Antibody replacements against a Paenibacillus heme-binding protein

The target is a heme-binding protein from Paenibacillus: MELTRRQTETLDAIQLFIDRHGYAPSTRELGAELGISSTSTIHGLLMQLKKKGRISWEPAQSRTLRVVQHAG

The starting antibody Fv, numbered sequentially along each chain, is: VH: EVKLVESGGGLVKPGGSLKLSCAASGFTVSNYWMSWVRQSPEKRLEWVAEVIRTPGTAYYPDTVTGRFTISRDNAKNILYLEMSSLRSEDTAMYYCTRVRLGIRSGNGFDYWGQGTLVTVSA VL: DILLTQSPASLSASVGETVTITCRASENVENELAWYQQKQGKSPQLLVYNADNLAEGVPSRFSGSGSDTQFSLKINTLQPEDFGTYYCQHGLSIPVTFGGGTKLEIK

This is the structural model for those sequences.
């Protein structure tokens, strides 16, 4: 599973947010961590990470984003 | 004031080992991606190691995979590069670098140390 | 691996001239391209990130342009301190790679 460095940066930010807060970031909070204001850009990054098996979430439920720990 | 200072370079024989250090000040090493970049005598630049903020995650090019290990000591705010099975083509100036983060930053290297010279010669 | 080909490999120019250095990527790197300046005896310094954004403190006579596979660094009205070697670098994916450099010498 090869990630671009931008995708790696996104995954890194999700993991660190969860580590710091104890809960998953919202799309808006993740955008703030990455310096991205575009919701569609954030969603595109998340969809790529999900496609590559690195994250998952529950559709239509907030704050369910999680990092898949055994992607290797 | 961000500052990176490399040390630990020197002359080693082929097959030898060396551990480089990079003392960082003005920022916390664990909050950034950190890299090592080397410059050959022919002035070619090559990225050789990177560690991201997530603990235990590091990346290497094929030229050094299995021989080089990047790590950091968060308590001391120091980045390391352990090099083994050294070859003459590893002769270079080794720079410690900090990676720019953020969607608009392109992951470029915004701070570089002065470098430490590694010479691998029989 | 993504190969970055810089041209020219070297050039001579006079103070006050305008020069352009190019960098071609073997694959699409989007806007994930940076430019560095290395003066004789010094470490490289970041000039441009994301193809066209000047790093902090870089004079406005420098400008970056391009996207995808074709990029340029332009230096207007060369100053004595601009002579040295310039490198492009992509940051799209690993391995991160650099161009071979362009040595800018005083005529």
């Amino acid at each position: 599973m090869e990630l671009t460095r931008r995708q790696t940066e996104t995954l890194d930010a999700i993991q660190l947010f969860i580590d710091r807060h104890g809960y998953a970031p919202s799309t808006r909070e993740l955008g703030a961590e990455l310096g991205i204001s575009s919701t569609s850009t954030i969603h595109g990054l998340l969809m790529q990470l999900k496609k590559k098996g690195r994250i998952s979430w529950e559709p239509a439920q907030s704050r369910t984003l999680r990092v898949v720990q055994h992607a290797g | 004031e961000v500052k990176l200072v490399e040390s630990g370079g020197g002359l080693v024989k082929p097959g030898g080992s060396l551990k480089l250090s990079c003392a960082a000040s003005g920022f916390t090493v664990s909050n950034y991606w950190m890299s090592w970049v080397r410059q050959s005598p022919e002035k070619r630049l090559e990225w050789v190691a990177e560690v991201i903020r997530t603990p235990g995650t590091a990346y290497y090019p094929d030229t050094v995979t299995g021989r080089f290990t990047i790590s950091r000591d968060n308590a001391k705010n120091i980045l390391y590069l352990e090099m083994s099975s050294l070859r003459s083509e590893d002769t270079a100036m080794y720079y410690c670098t900090r990676v720019r983060l953020g969607i608009r930053s392109g992951n470029g290297f915004d701070y570089w140390g002065q470098g430490t010279l590694v010479t691998v010669s029989a | 691996d993504i190969l970055l080909t810089q041209s020219p490999a070297s050039l001579s120019a006079s103070v006050g001239e305008t020069v352009t250095i190019t960098c071609r990527a073997s694959e699409n790197v989007e806007n994930e391209l940076a430019w560095y300046q290395q003066k004789q005896g010094k470490s490289p310094q970041l000039l441009v990130y994301n193809a066209d954004n000047l790093a902090e403190g870089v004079p406005s006579r420098f400008s970056g342009s391009g996207s995808d596979t074709q990029f340029s660094l332009k230096i207007n009205t060369l100053q004595p301190e601009d002579f040295g070697t310039y490198y492009c670098q992509h940051g799209l994916s690993i391995p991160v790679t650099f161009g071979g450099g362009t040595k800018l010498e005083i005529k």

All structures and binding outcomes here are computed predictions, not measurements.

Q: What does VL p.Ser93Gly, in CDR-L3, do to the starting design?

A: It is expected to reduce affinity. VL Ser93 only grazes target Arg5, yet with glycine the complex cannot be placed reliably, perhaps because the loop becomes more flexible. The starting design remains the parent, the best design so far and the basis of the next step.

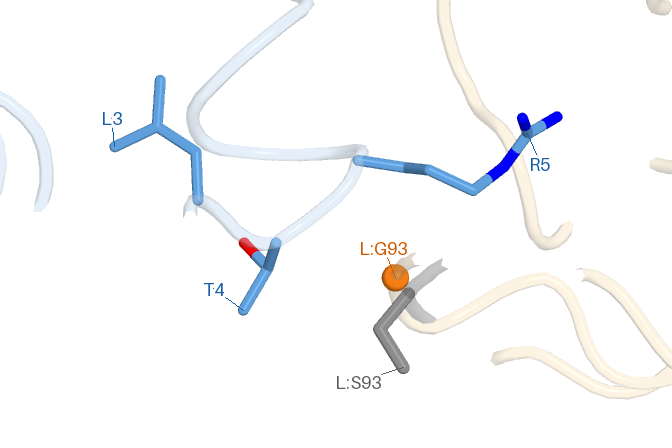
VL p.Ser93Gly overlaid on the parent's pose, with the old side chain gray, the new residue orange and target Leu3, Thr4 and Arg5 blue. These views use one predicted model apiece and draw its polar contacts as dashes; the text follows the consensus of the predictions, so the two can differ.

Q: How does VL p.Ser93Arg fare at the same position?

A: The calculation strongly favors it, and it becomes the parent. The arginine brushes target Glu2, Leu3, Thr4 and Arg5, while VL Gly91 loses its backbone hydrogen bond to Arg5. Longer reach and a positive charge near Glu2 may help, but such light contacts do not explain so large a gain.

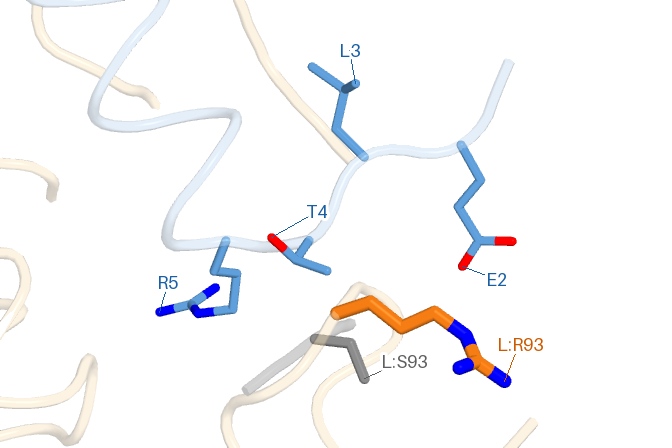
VL p.Ser93Arg with target Glu2, Leu3, Thr4 and Arg5.

Q: What follows from pairing VH p.Trp33Ser in CDR-H1 with VL p.Val96Lys in CDR-L3?

A: The pair is computed to be highly unfavorable. In the parent, VH Trp33 lies against target Arg5, Thr8 and Glu9 and hydrogen-bonds to Asp12, while VL Val96 touches Arg5. The variant has no dependable pose. Losing the broad ring or putting a positive charge beside Arg5 could each be responsible.

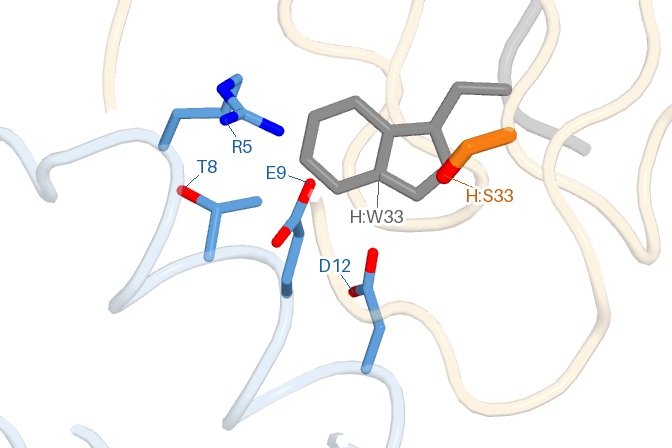
VH p.Trp33Ser with target Arg5, Thr8, Glu9 and Asp12.

Q: What about VH p.Arg53Lys in CDR-H2 with VH p.Gly102Tyr in CDR-H3?

A: This step is disfavored by the calculation. Lysine keeps the backbone hydrogen bond to target Asp12 and the contact with Leu16 but, despite its charge, loses the Asp12 salt bridge. Tyrosine trades glycine's backbone bond to target Glu9 for packing against Arg6, which loses its bond to VH Ile103 and its packing with VL Glu32. The two effects cannot be separated.

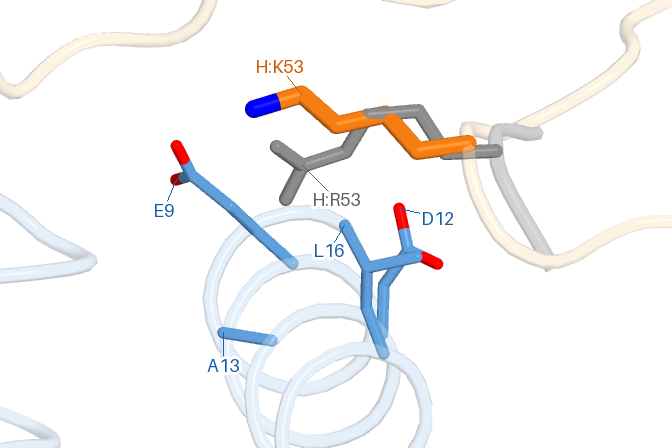
VH p.Arg53Lys with target Glu9, Asp12, Ala13 and Leu16.

Q: How does VH p.Arg53Gly compare with the parent?

A: It is expected to reduce affinity greatly. Glycine has no side chain to pair with target Asp12 or cover Leu16, and no reliable pose emerges. Together with the lysine result, this suggests that arginine's reach and guanidinium group both matter.

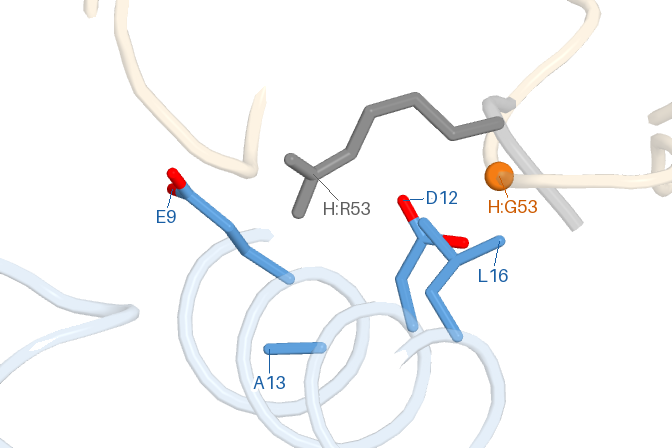
VH p.Arg53Gly overlaid on the parent's pose, near target Asp12 and Leu16.

Q: What is the effect of the neighboring replacement VH p.Ile52Leu?

A: It is computed to be about neutral, so the parent stays. Leucine still meets target Asp12, but both this position and VH Tyr59 lose contact with Thr8. VH Arg53 gains a salt bridge to target Glu33 while nearing the like-charged Arg20, and VH Thr54 gains a bond to the Asp12 backbone. Gains and losses plausibly cancel.

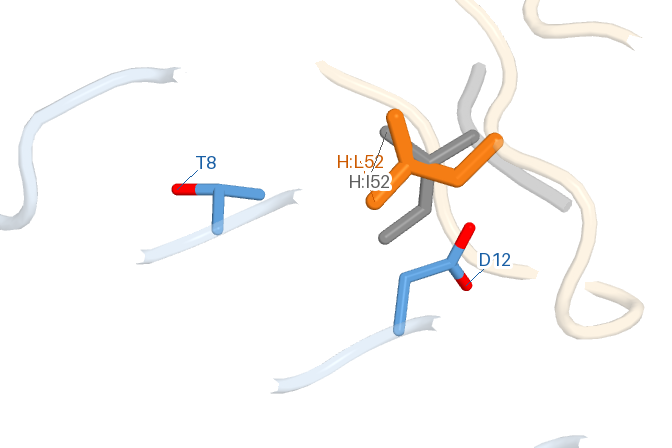
VH p.Ile52Leu with target Thr8 and Asp12.

Q: What happens when VH p.Ile52Tyr accompanies VL p.Ile94Arg in CDR-L3?

A: The calculation strongly disfavors them. VH Ile52 rests against target Thr8 and Asp12, and VL Ile94 skims Glu2 and Arg5, whereas the variant's placement is uncertain. A bulky ring could crowd the target helix, or the arginine could repel Arg5.

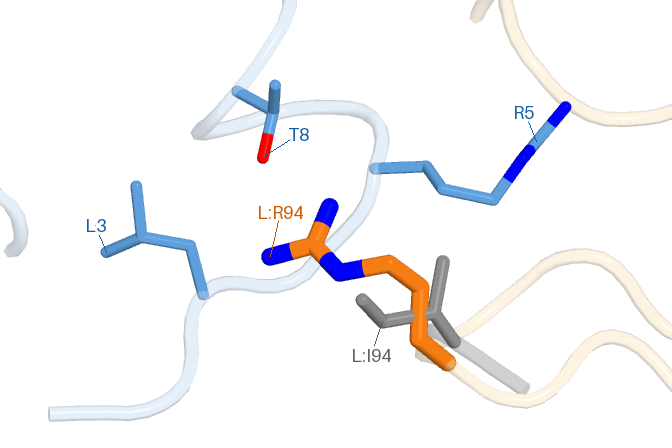
VL p.Ile94Arg overlaid on the parent's pose, near target Leu3, Arg5 and Thr8.

Q: What does VL p.Asn50Glu do in CDR-L2?

A: It is computed to be unfavorable. A glancing contact with target Arg6 becomes a salt bridge, and VL Gly91 regains its bond to Arg5. However, VL Glu32 loses packing against target Arg6, as does VH Ile103 against Leu34. The new charge pair may be worth less than the packing it disturbs.

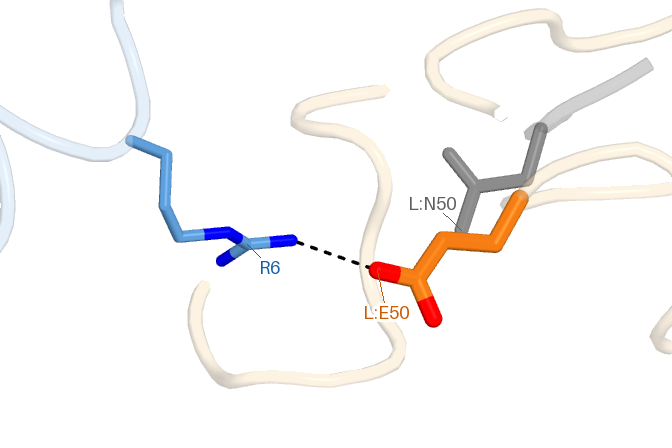
VL p.Asn50Glu with target Arg6.

Q: How do VH p.Asn107Leu in CDR-H3 and VL p.Gly91Tyr in CDR-L3 fare together?

A: They are expected to enhance affinity, and both enter the parent. Leucine keeps asparagine's backbone bond and packing with target Arg5 and also reaches Arg6. Tyrosine, like glycine, only grazes Arg5. VL Ile94 settles against Arg5, while VL Glu32 loses packing with Arg6. More nonpolar surface around the arginines' carbon chains may help, though neither replacement can be credited alone.

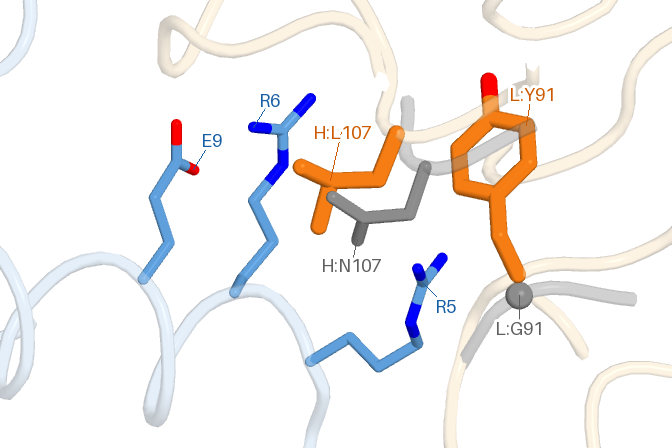
VH p.Asn107Leu and VL p.Gly91Tyr with target Arg5, Arg6 and Glu9.

Q: What comes of VH p.Ile103Ala with VH p.Gly106Arg, both in CDR-H3?

A: The combination is computed to be very unfavorable. VH Ile103 makes backbone bonds to target Arg6 and Leu34 and nestles among Leu34, Ile36 and Leu45, while VH Gly106 just reaches Arg6. The variant cannot be positioned with confidence. Alanine may leave the hydrophobic patch uncovered, and arginine may crowd or repel Arg6.

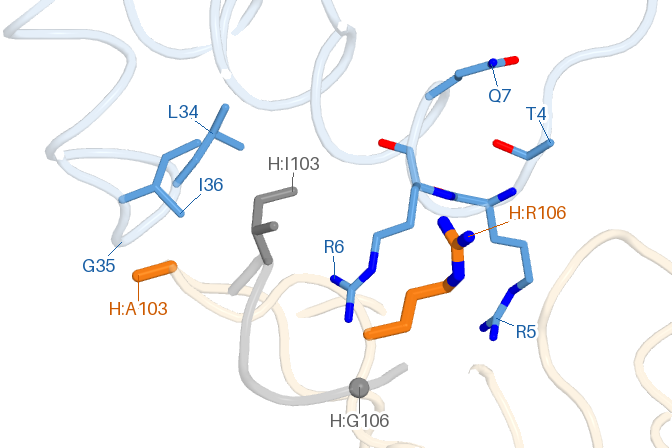
VH p.Ile103Ala and VH p.Gly106Arg overlaid on the parent's pose, near target Arg6, Leu34 and Ile36.

Q: What does VL p.Tyr91Trp change?

A: It is expected to reduce affinity. Either ring touches target Arg5 only lightly, but with tryptophan, VH Leu107 loses its backbone bond to Arg5 and its packing against Arg6. The larger ring may displace the adjacent loop.

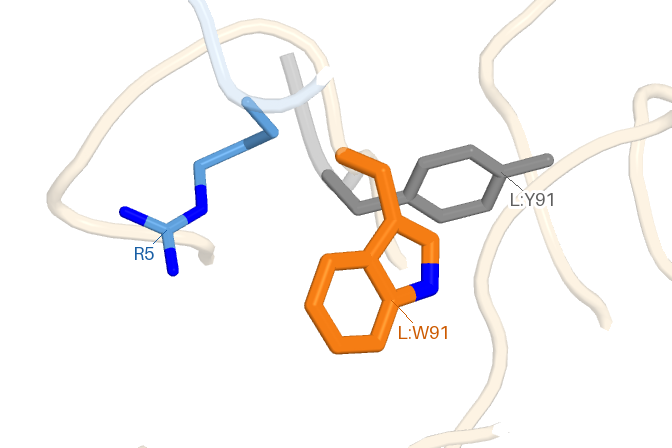
VL p.Tyr91Trp with target Arg5.

Q: What about VH p.Trp33Leu combined with VH p.Gly102Arg?

A: This step is heavily disfavored by the calculation. In the parent, VH Trp33 spans target Arg5, Thr8, Glu9 and Asp12, and the VH Gly102 backbone bonds to Arg6 and Glu9. No trustworthy pose results. Leucine cannot supply the indole's hydrogen bond, and arginine may fit poorly beside Arg6, so either could contribute.

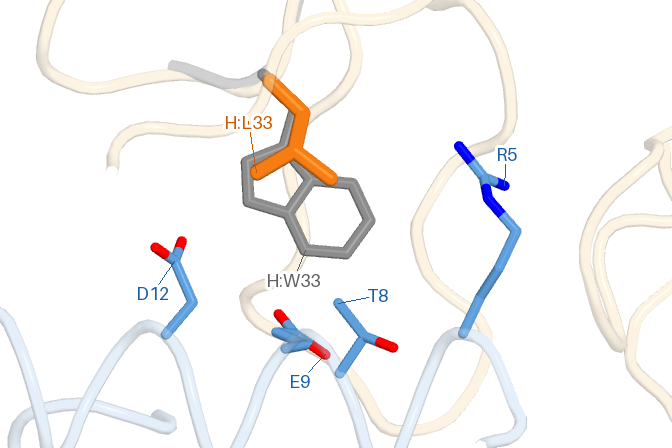
VH p.Trp33Leu overlaid on the parent's pose, near target Arg5, Thr8, Glu9 and Asp12.

Q: How does VH p.Gly102Met fare alone?

A: The calculation disfavors it. Methionine adds packing against target Arg6 and Glu9 and keeps the backbone bond to Glu9, but loses the one to Arg6. VH Ile103 also loses its backbone bond with target Leu34. Glycine probably permits a loop shape that a large side chain distorts.

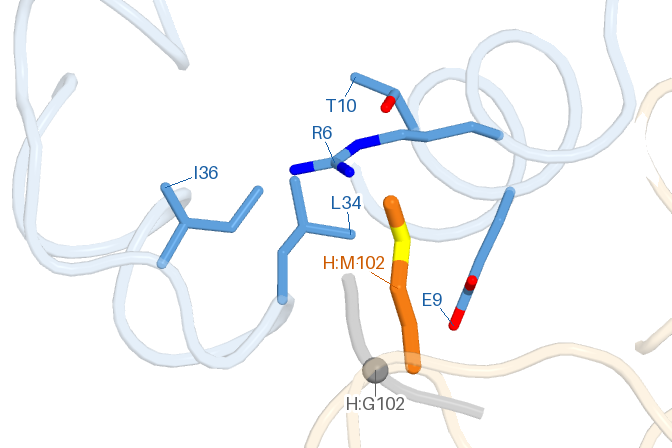
VH p.Gly102Met with target Arg6, Glu9 and Leu34.

Q: What results from VH p.Ile52Val together with VL p.Glu32Val in CDR-L1?

A: They are expected to reduce affinity sharply. The parent's VH Ile52 contacts target Asp12, and VL Glu32 forms a salt bridge with Arg6. The variant's pose is unresolved. Removing that charge pair is a plausible cause, but the shorter side chain at VH 52 may also matter.

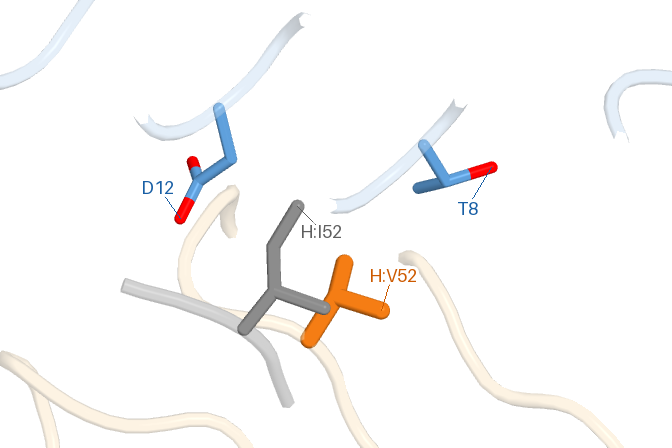
VH p.Ile52Val with target Thr8 and Asp12.

Q: What is the effect of VH p.Ile103Phe?

A: It is computed to be favorable and joins the parent. Phenylalanine preserves both backbone bonds and the contacts with target Leu34, Ile36 and Leu45, and adds packing against Arg6 and Glu9. The ring seems to fill this largely hydrophobic site more completely.

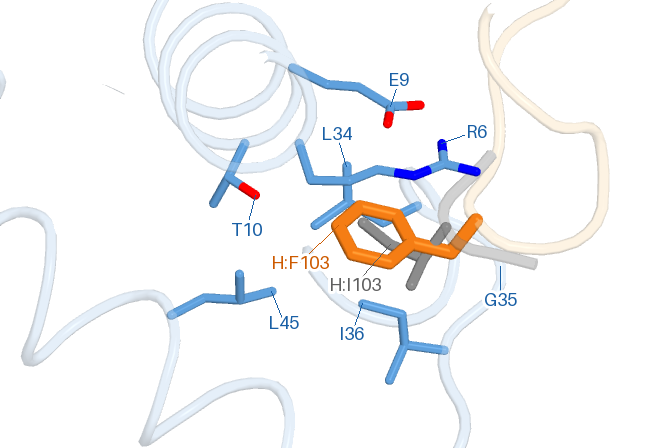
VH p.Ile103Phe with target Arg6, Glu9, Leu34, Ile36 and Leu45.

Q: How does VL p.Val96Leu compare?

A: Predicted affinity is essentially unchanged, and valine stays. Both side chains lie against target Arg5. VH Trp33 gains packing with target Asp12, perhaps offsetting the loss of VH Arg53's backbone bond to Asp12 and VL Ile94's packing with Arg5.

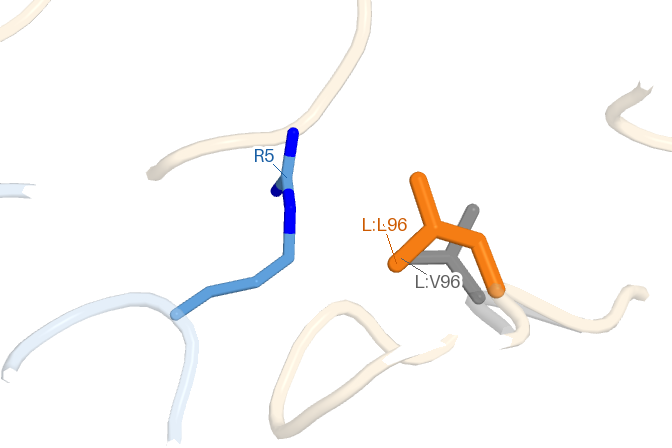
VL p.Val96Leu with target Arg5.

Q: What do VH p.Gly102His and VH p.Leu107Val do together?

A: The calculation strongly disfavors the pair. Histidine presses against target Arg5 and Arg6 but retains only the Glu9 backbone bond, and valine holds none of leucine's contacts steadily. VH Phe103 loses both backbone bonds, and VL Ile94 its packing with Arg5. CDR-H3 appears to shift, through either replacement or both.

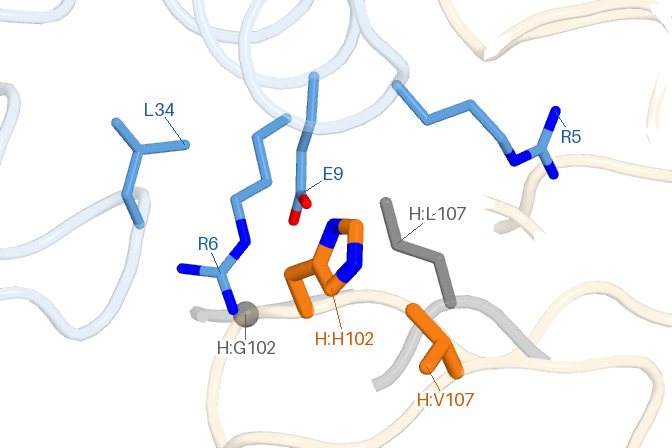
VH p.Gly102His and VH p.Leu107Val with target Arg5, Arg6, Glu9 and Leu34.

The best design carries VH p.Ile103Phe, VH p.Asn107Leu, VL p.Gly91Tyr and VL p.Ser93Arg. Its interface is confidently modelled, and the calculation favors it far above the start. Its sequence is: VH: EVKLVESGGGLVKPGGSLKLSCAASGFTVSNYWMSWVRQSPEKRLEWVAEVIRTPGTAYYPDTVTGRFTISRDNAKNILYLEMSSLRSEDTAMYYCTRVRLGFRSGLGFDYWGQGTLVTVSA VL: DILLTQSPASLSASVGETVTITCRASENVENELAWYQQKQGKSPQLLVYNADNLAEGVPSRFSGSGSDTQFSLKINTLQPEDFGTYYCQHYLRIPVTFGGGTKLEIK

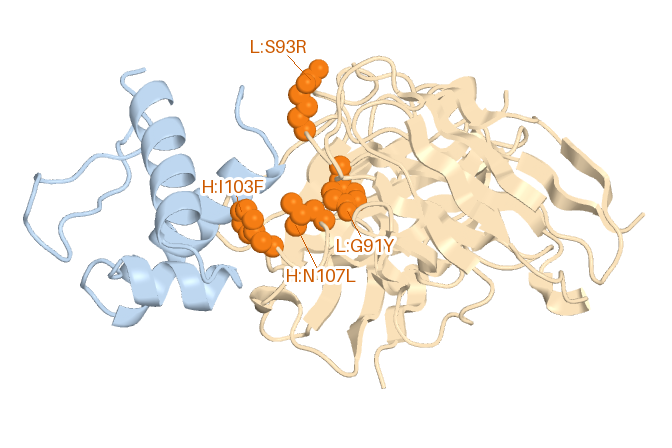
The final complex, with the target pale blue, the binder pale orange and side chains that differ from the start as orange spheres.

The predictions favor a binder that matches the charges along the target helix from Arg5 to Asp12: VH Glu50 for Arg5, VL Glu32 for Arg6, and VH Arg53 for Asp12, supported by hydrogen bonds from VH Thr54 and Trp33. They favor glycine at VH 102 for backbone bonding and phenylalanine at VH 103 over target Leu34, Ile36 and Leu45. Around target Arg5, they prefer VH Leu107 and VL Tyr91 as a pair, and arginine at VL 93, although its contacts are slight.

Leucine is computed to be tolerated at VH 52 and VL 96. The predictions argue against large side chains at VH 102, tryptophan at VL 91, glycine at VL 93 and an extra acid at VL 50. Shrinking VH 33, 103 or 107 also looks risky, though that evidence comes only from paired replacements.